Mutating a helical minibinder against the Lamin-B1 LTD domain

The target is the LTD domain of human Lamin-B1.

Target sequence: VSISHSASATGNVCIEEIDVDGKFIRLKNTSEQDQPMGGWEMIRKIGDTSVSYKYTSRYVLKAGQTVTIWAANAGVTASPPTDLIWKNQNSWGTGEDVKVILKNSQGEEVAQRSTVF

Starting binder: SLEVRKMREYLRRVAASARKLLEEGRKAGTAEEAERALYEIENEERNALEEVPDLPEFQEVKEEFDREVDRVFDEAEALVARLKAEEAAAAQ

Predicted starting complex, target first:
């Protein structure tokens, strides 16, 4: 079975990878400028269900860096700044059609990634 | 109420953990380790805030927590900035 995907971003940050086993979602700052992400929200949608992760008011994704948000049961020890743990969410979930969107602090969609597994 | 008292105790432990992380970064003495601490504090804060009910009786304990963690963040940012400047000067 082929994996296919669609991704787009209008600003500095893209959704680089959605883990097939629901262990993580990874963002990348593809620009040469640091991106403050306070109030930004990352939303994972599978069918009619969604989960939402909000970044803290002071979070900054540095130029060229990635951040991986691991679900609690992924078995990963936090390694900031690149690997953070979402303690309140056991899994990002799994499904055939997975969509992730990223909203800025104004609620505007600035990136998305859809993956068929 | 009992739920508010339990939340206050929890948030105070999270704030104390944040301050401990700051001090560990300070002892380590490098910008990289101080910055790692800053991001870990941010991650702990966001995880803790998700647990606070959005109800009026929790507002005071949330504000107390926000104030203490804001102080820790300010100190952590200052530490990172200082260590980065020291390391940049040493590299010249």
């Amino acid at each position: 079975v082929s994996i296919s995907h669609s991704a787009s971003a209008t600003g500095n940050v893209c959704i680089e990878e959605i883990d097939v086993d629901g262990k993580f979602i990874r963002l990348k700052n593809t620009s040469e400028q640091d991106q403050p992400m306070g109030g930004w929200e990352m939303i994972r949608k599978i069918g009619d269900t969604s989960v939402s992760y909000k970044y803290t008011s002071r979070y900054v994704l540095k130029a060229g860096q990635t951040v991986t948000i691991w679900a609690a049961n992924a078995g990963v020890t936090a390694s900031p700044p690149t690997d953070l743990i979402w303690k309140n969410q056991n899994s990002w979930g799994t499904g055939e059609d997975v969509k992730v969107i990223l909203k800025n602090s104004q609620g505007e969609e600035v990136a998305q990634r859809s993956t068929v597994f | 109420s009992l739920e508010v008292r339990k939340m206050r105790e929890y948030l105070r432990r999270v704030a104390a953990s944040a301050r401990k992380l700051l001090e560990e970064g300070r002892k380590a003495g490098t910008a990289e380790e101080a910055e790692r601490a800053l991001y870990e504090i941010e991650n702990e804060e966001r995880n803790a805030l998700e647990e606070v009910p959005d109800l009026p009786e929790f507002q005071e304990v949330k504000e107390e927590f926000d104030r203490e963690v804001d102080r820790v963040f300010d100190e952590a940012e200052a530490l990172v900035a200082r260590l980065k400047a020291e390391e940049a000067a040493a590299a010249q």

Every structure and binding outcome here is a computed prediction, with nothing measured at the bench.

Q: Should R36F/N43I/K84W be considered a gain-of-binding mutant?

A: No, predicted binding falls far below the starting binder, which remains the baseline. On binder helix 2, Arg36 originally rests against target Pro80, while Asn43 touches target Leu84 and hydrogen-bonds to the Ile85 backbone. Binder Lys84, on helix 3, sits near the like-charged target Lys62. With all three made hydrophobic, the binder cannot be placed reliably, and no single mutation can be blamed.

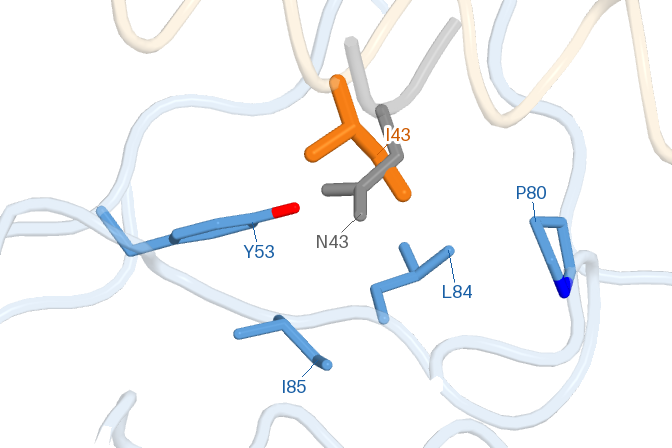
N43I near target Pro80, Leu84 and Ile85, with the old side chain in gray, the new one in orange and target residues in blue. These views use one predicted model apiece and draw its polar contacts as dashes; the text follows the consensus of the predictions, so the two can differ.

Q: Does R36Y/E42T/E50L compromise binding relative to the baseline?

A: Yes, it is predicted to compromise it severely. Besides replacing Arg36, this mutant changes two helix 2 glutamates: Glu42, which lies against target Thr56 and Tyr59, and Glu50, which hydrogen-bonds to target Trp86 and Asn88. Leucine cannot make those bonds, a possible contributor, but the modelled complex is too uncertain to show new contacts.

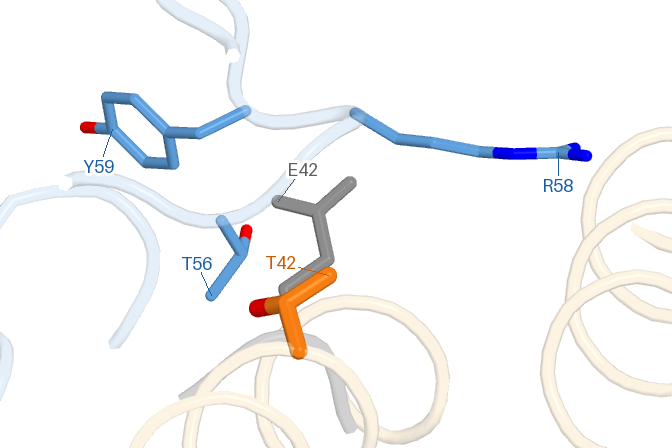
E42T beside target Thr56, Arg58 and Tyr59.

Q: Consider N43V. Does it raise, lower or preserve binding?

A: It lowers predicted binding sharply, leaving no dependable bound arrangement. Valine lacks the amide that lets binder Asn43 hydrogen-bond to the target strand at Ile85. Since nothing else is mutated, the result suggests that this bond helps anchor the helix.

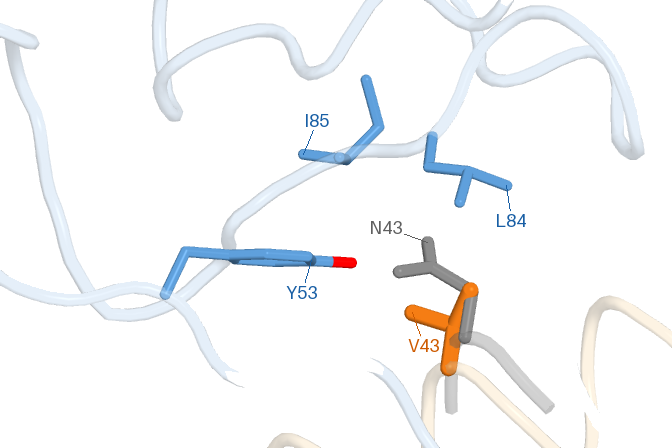
N43V with target Tyr53, Leu84 and Ile85.

Q: If E45N/E50Y/F73W were the only difference from the baseline, would binding remain the same?

A: No, it would be expected to decrease greatly. Binder Glu45 only grazes target Thr56 from helix 2, whereas Glu50 bonds to target Trp86 and Asn88, and Phe73 on helix 3 leans on target Arg58. Larger rings at 50 and 73 may fit poorly, though the mutant's placement is too doubtful to confirm that.

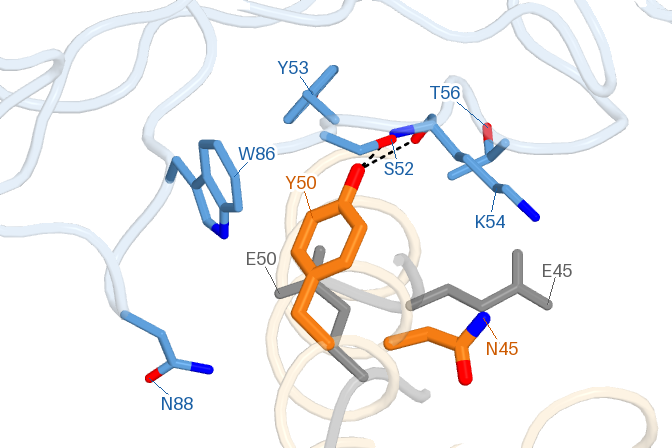
E50Y and E45N with target residues including Thr56, Trp86 and Asn88.

Q: Does E50F/F73S leave binding intact?

A: No, it badly impairs predicted binding, and no convincing complex forms. Phenylalanine cannot reproduce the hydrogen bonds of binder Glu50, and serine offers target Arg58 much less surface than binder Phe73 does. Either loss could matter.

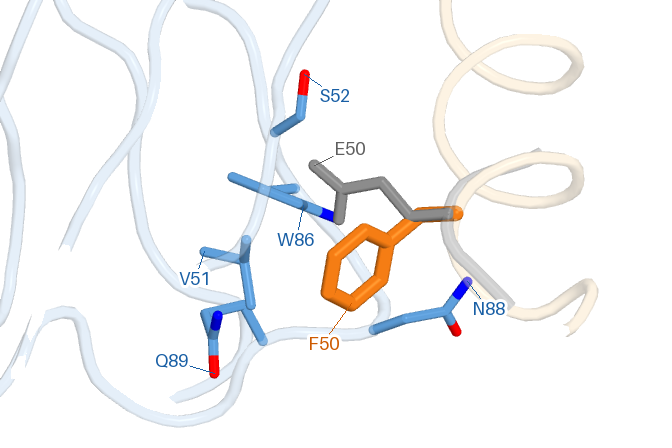
E50F near target Trp86 and Asn88, with the old binder superimposed on the new pose.

Q: Should R46W/E50N count as a gain-of-binding mutant?

A: No, the computed loss of binding is large. In the baseline, Arg46 on helix 2 lies against target Tyr53 and Thr56 and hydrogen-bonds to the Lys54 backbone. Tryptophan lacks arginine's flexible reach, and asparagine at 50 may be too short for glutamate's partners. These remain inferences, since the mutant has no well-defined docking position.

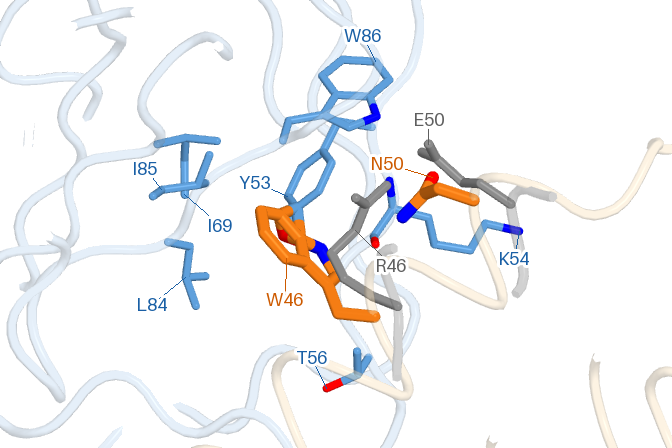
R46W and E50N among target residues including Tyr53, Lys54, Thr56 and Trp86.

Q: Does N43W compromise binding relative to the baseline?

A: Yes, heavily, according to the prediction. As with valine, the binder finds no reliable seat on the target. Neither a small hydrophobic group nor a large ring substitutes for binder Asn43, which points again to its compact amide and the bond to target Ile85.

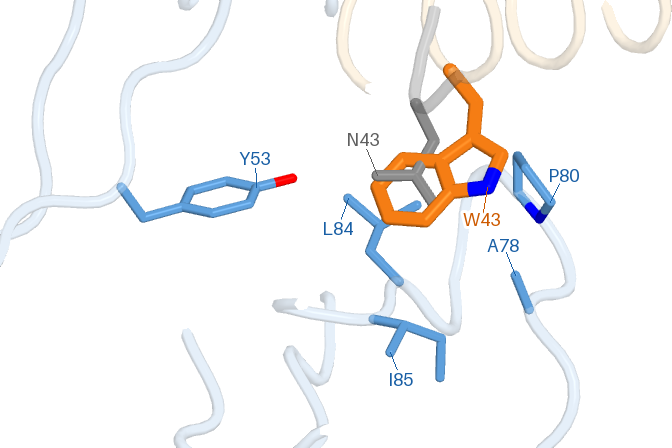
N43W near target Pro80, Leu84 and Ile85.

Q: Consider E42I/E77D. Does it raise, lower or preserve binding?

A: It raises predicted binding greatly, and both mutations enter the baseline. Binder Glu42 touches target Thr56 and Tyr59, whereas Ile42 sits against Arg58 and Tyr59. On helix 3, the shorter Asp77 keeps the salt bridge that Glu77 makes with target Arg58. A hydrophobic side chain plausibly suits the tyrosine ring and arginine's carbon stem, but neither mutation is tested alone, so the credit belongs to the pair.

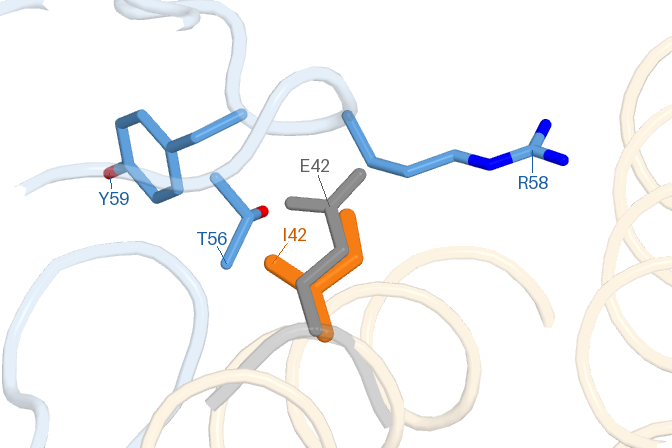
E42I beside target Thr56, Arg58 and Tyr59.

Q: If N47D were the only difference from this baseline, would binding remain the same?

A: No, it would be expected to drop steeply. Asn47, on helix 2, hydrogen-bonds to the target Ile85 backbone and uses its own backbone to bond to target Asn88. Asp47 loses both links while still touching target Lys87. Aspartate has nearly the same shape but lacks the amide's hydrogen bond donor, a likely cause. New contacts elsewhere, including a bond from binder Tyr10 to target Lys87, do not compensate.

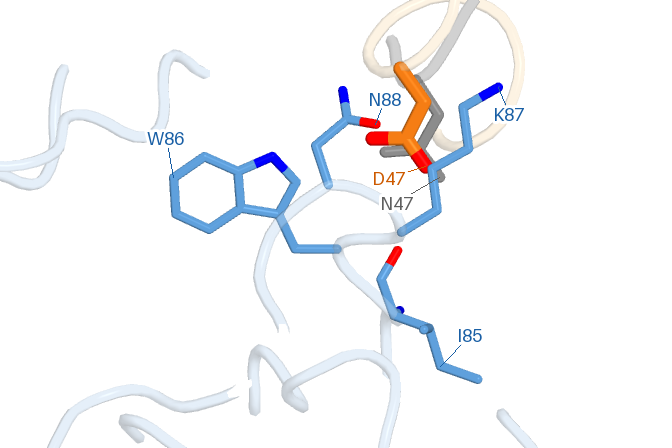
N47D with target Ile85, Trp86, Lys87 and Asn88.

Q: Does Y39L leave binding intact?

A: No, it impairs predicted binding, though less drastically than N47D. Tyr39, on helix 2, contacts target Tyr59 and Pro81 and hydrogen-bonds to the Val60 backbone. Leu39 keeps Tyr59 but otherwise shifts to target Thr82, Asp83 and Leu84, and binder Asn47 loses its bond to target Asn88. The new packing apparently cannot replace tyrosine's reach and hydroxyl group.

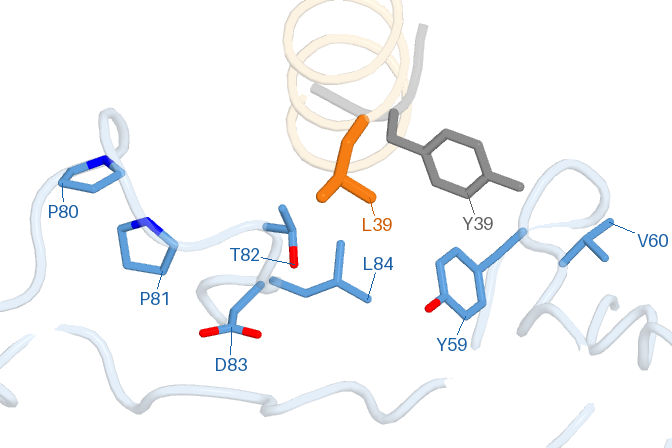
Y39L among target residues including Tyr59, Val60, Pro81 and Leu84.

Q: Should I42W/R46W/F73E be considered a gain-of-binding mutant?

A: No, modelled binding is much weaker, with no trustworthy complex to inspect. Bulky rings replace binder Ile42 and Arg46, which normally fit against target Tyr59 and Tyr53 respectively, and an acid replaces the ring beside target Arg58. Both mutants containing R46W fare badly, but neither isolates it.

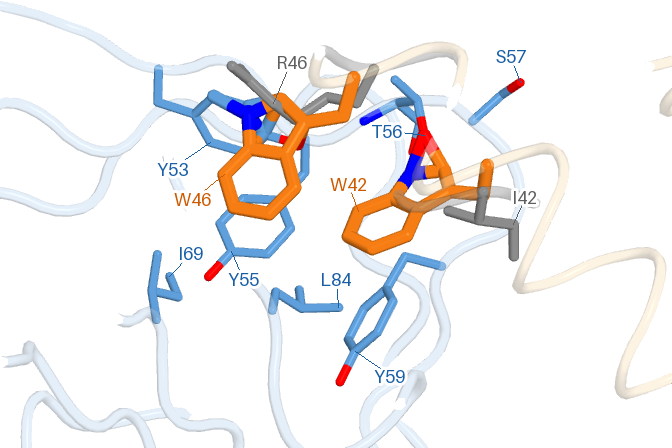
R46W and I42W near target Tyr53, Thr56 and Tyr59.

Q: Does E40Q compromise binding relative to the baseline?

A: No, it is a predicted improvement and is carried forward. This helix 2 position rests on target Pro80 both before and after, so the contacts do not explain the gain. Perhaps a neutral amide is easier than a charge to hold against a nonpolar proline ring.

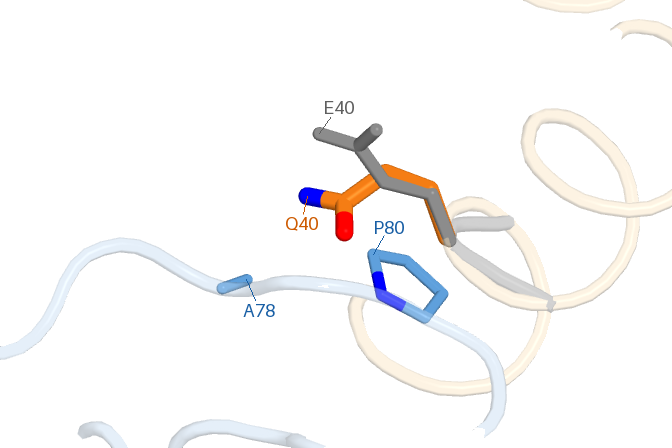
E40Q beside target Ala78 and Pro80.

Q: Consider Q40W/F73W. Does it raise, lower or preserve binding?

A: It lowers computed binding by a wide margin. Binder Trp40 keeps target Pro80 and adds Ala78 and Ile85, while binder Trp73 stays on target Arg58. Binder Glu44 even gains a salt bridge with target Lys87. The contacts offer no clear cause, a reminder that touching more of the target need not help.

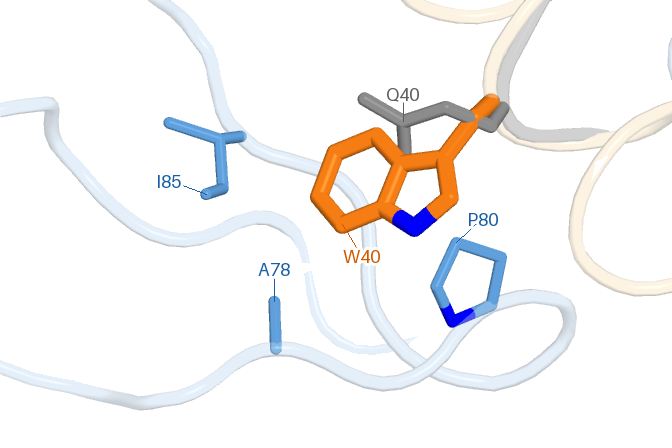
Q40W with target Ala78, Pro80 and Ile85.

Q: If N43L were the only difference from the baseline, would binding remain the same?

A: No, a large decrease is predicted. Binder Leu43 touches target Pro80 and Leu84 but cannot hydrogen-bond to Ile85. Binder Arg36 and Gln40 also come away from Pro80, and Asn47 loses its bond to target Asn88. Leucine is close to asparagine in size, which strengthens the inference that the amide itself matters.

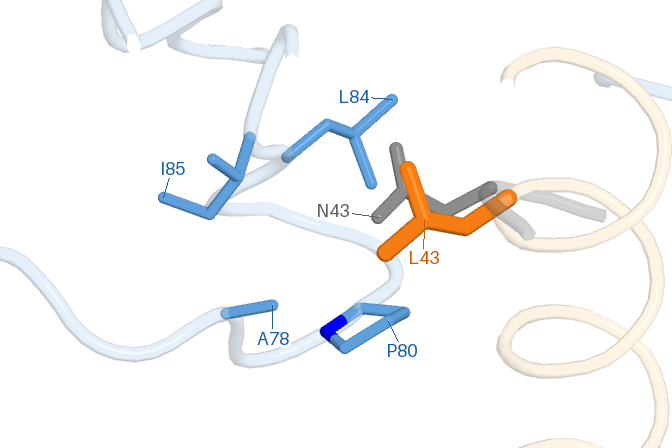
N43L near target Ala78, Pro80, Leu84 and Ile85.

Q: Does D70H leave binding intact?

A: Yes, predicted binding is essentially untouched, and the baseline keeps Asp70. That helix 3 residue forms a salt bridge with target Arg58, while His70 makes no lasting target contact. The bridge may be dispensable because binder Asp74 and Asp77 pair with the same arginine.

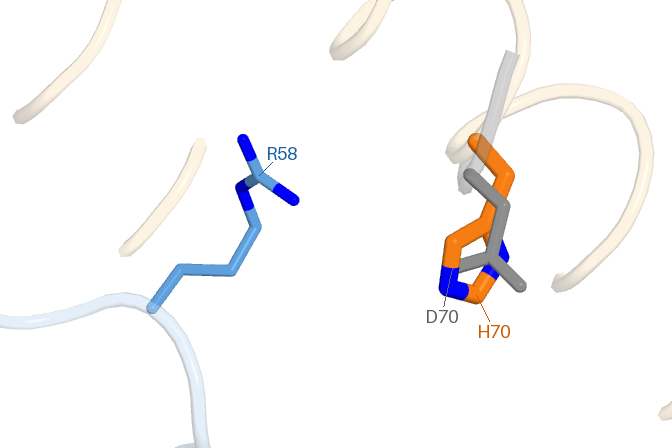
D70H and target Arg58.

Q: Should F73L count as a gain-of-binding mutant?

A: No, the predicted effect is neutral, so the baseline is unchanged. Binder Leu73 lies against target Arg58 just as Phe73 does, suggesting that an aromatic ring is unnecessary here. Binder Tyr10 and Glu51 pick up polar contacts with target Lys87, without evident benefit.

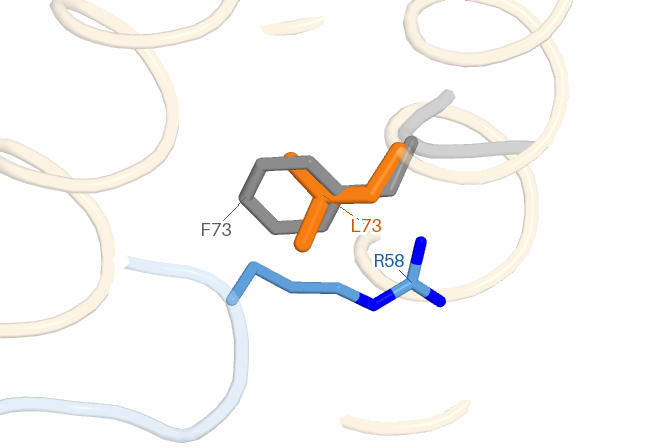
F73L and target Arg58.

Q: Does E32K/E51L/F73L compromise binding relative to the baseline?

A: No, it improves predicted binding, and all three mutations are kept. On helix 2, position 32 has no persistent target contact as either residue, and Leu51 takes over from Glu51 against target Asn88. Binder Leu73 stays on target Arg58, while target Lys87 trades its contact with binder Asn47 for a salt bridge with Glu44. Since F73L alone is neutral, the gain probably involves E32K, E51L or both, perhaps through reduced negative charge, but the contacts do not settle it.

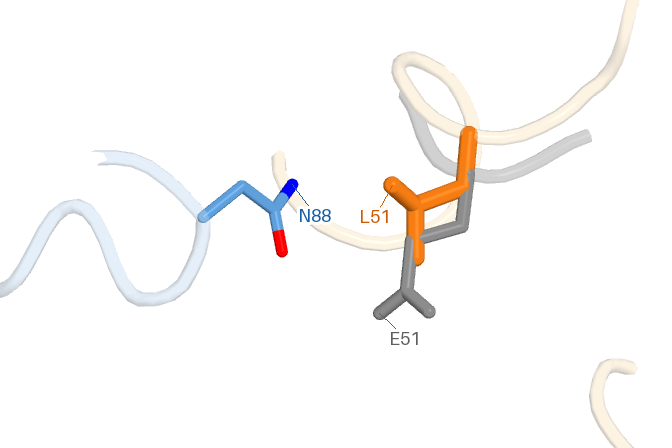
E51L beside target Asn88.

The best design overall carries E32K/E40Q/E42I/E51L/F73L/E77D. Its interface is modelled with confidence, and it is predicted to bind far better than the starting binder.

Final sequence: SLEVRKMREYLRRVAASARKLLEEGRKAGTAKEAERALYQIINEERNALELVPDLPEFQEVKEEFDREVDRVLDEADALVARLKAEEAAAAQ

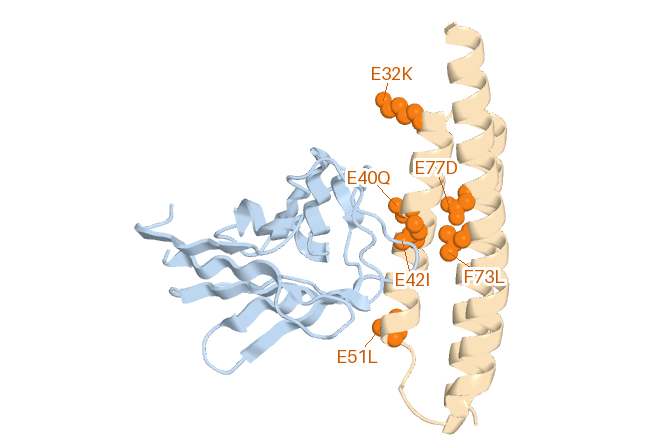
The final complex, with the target in pale blue, the binder in pale orange and side chains that differ from the start as orange spheres.

So what does this target want from a binder? The predictions favor a helix 2 that hydrogen-bonds to the target's backbone: Tyr39 to target Val60, and the amides of Asn43 and Asn47 to target Ile85. They also support keeping the long, polar binder Arg46 and Glu50, although that evidence comes only from combined mutations.

Around these anchors, the predictions favor neutral Gln40 against target Pro80 and, as parts of combinations, hydrophobic Ile42 against target Arg58 and Tyr59 and Leu51 against target Asn88. Helix 3 meets target Arg58 with acids at 70, 74 and 77, the first apparently optional, and with leucine or phenylalanine at 73.

The predictions argue against hydrophobic replacements for binder Asn43, aspartate at 47 and leucine at 39. Added bulk also deserves caution, since every mutant that introduces tryptophan is predicted to bind far worse, even when it gains contacts.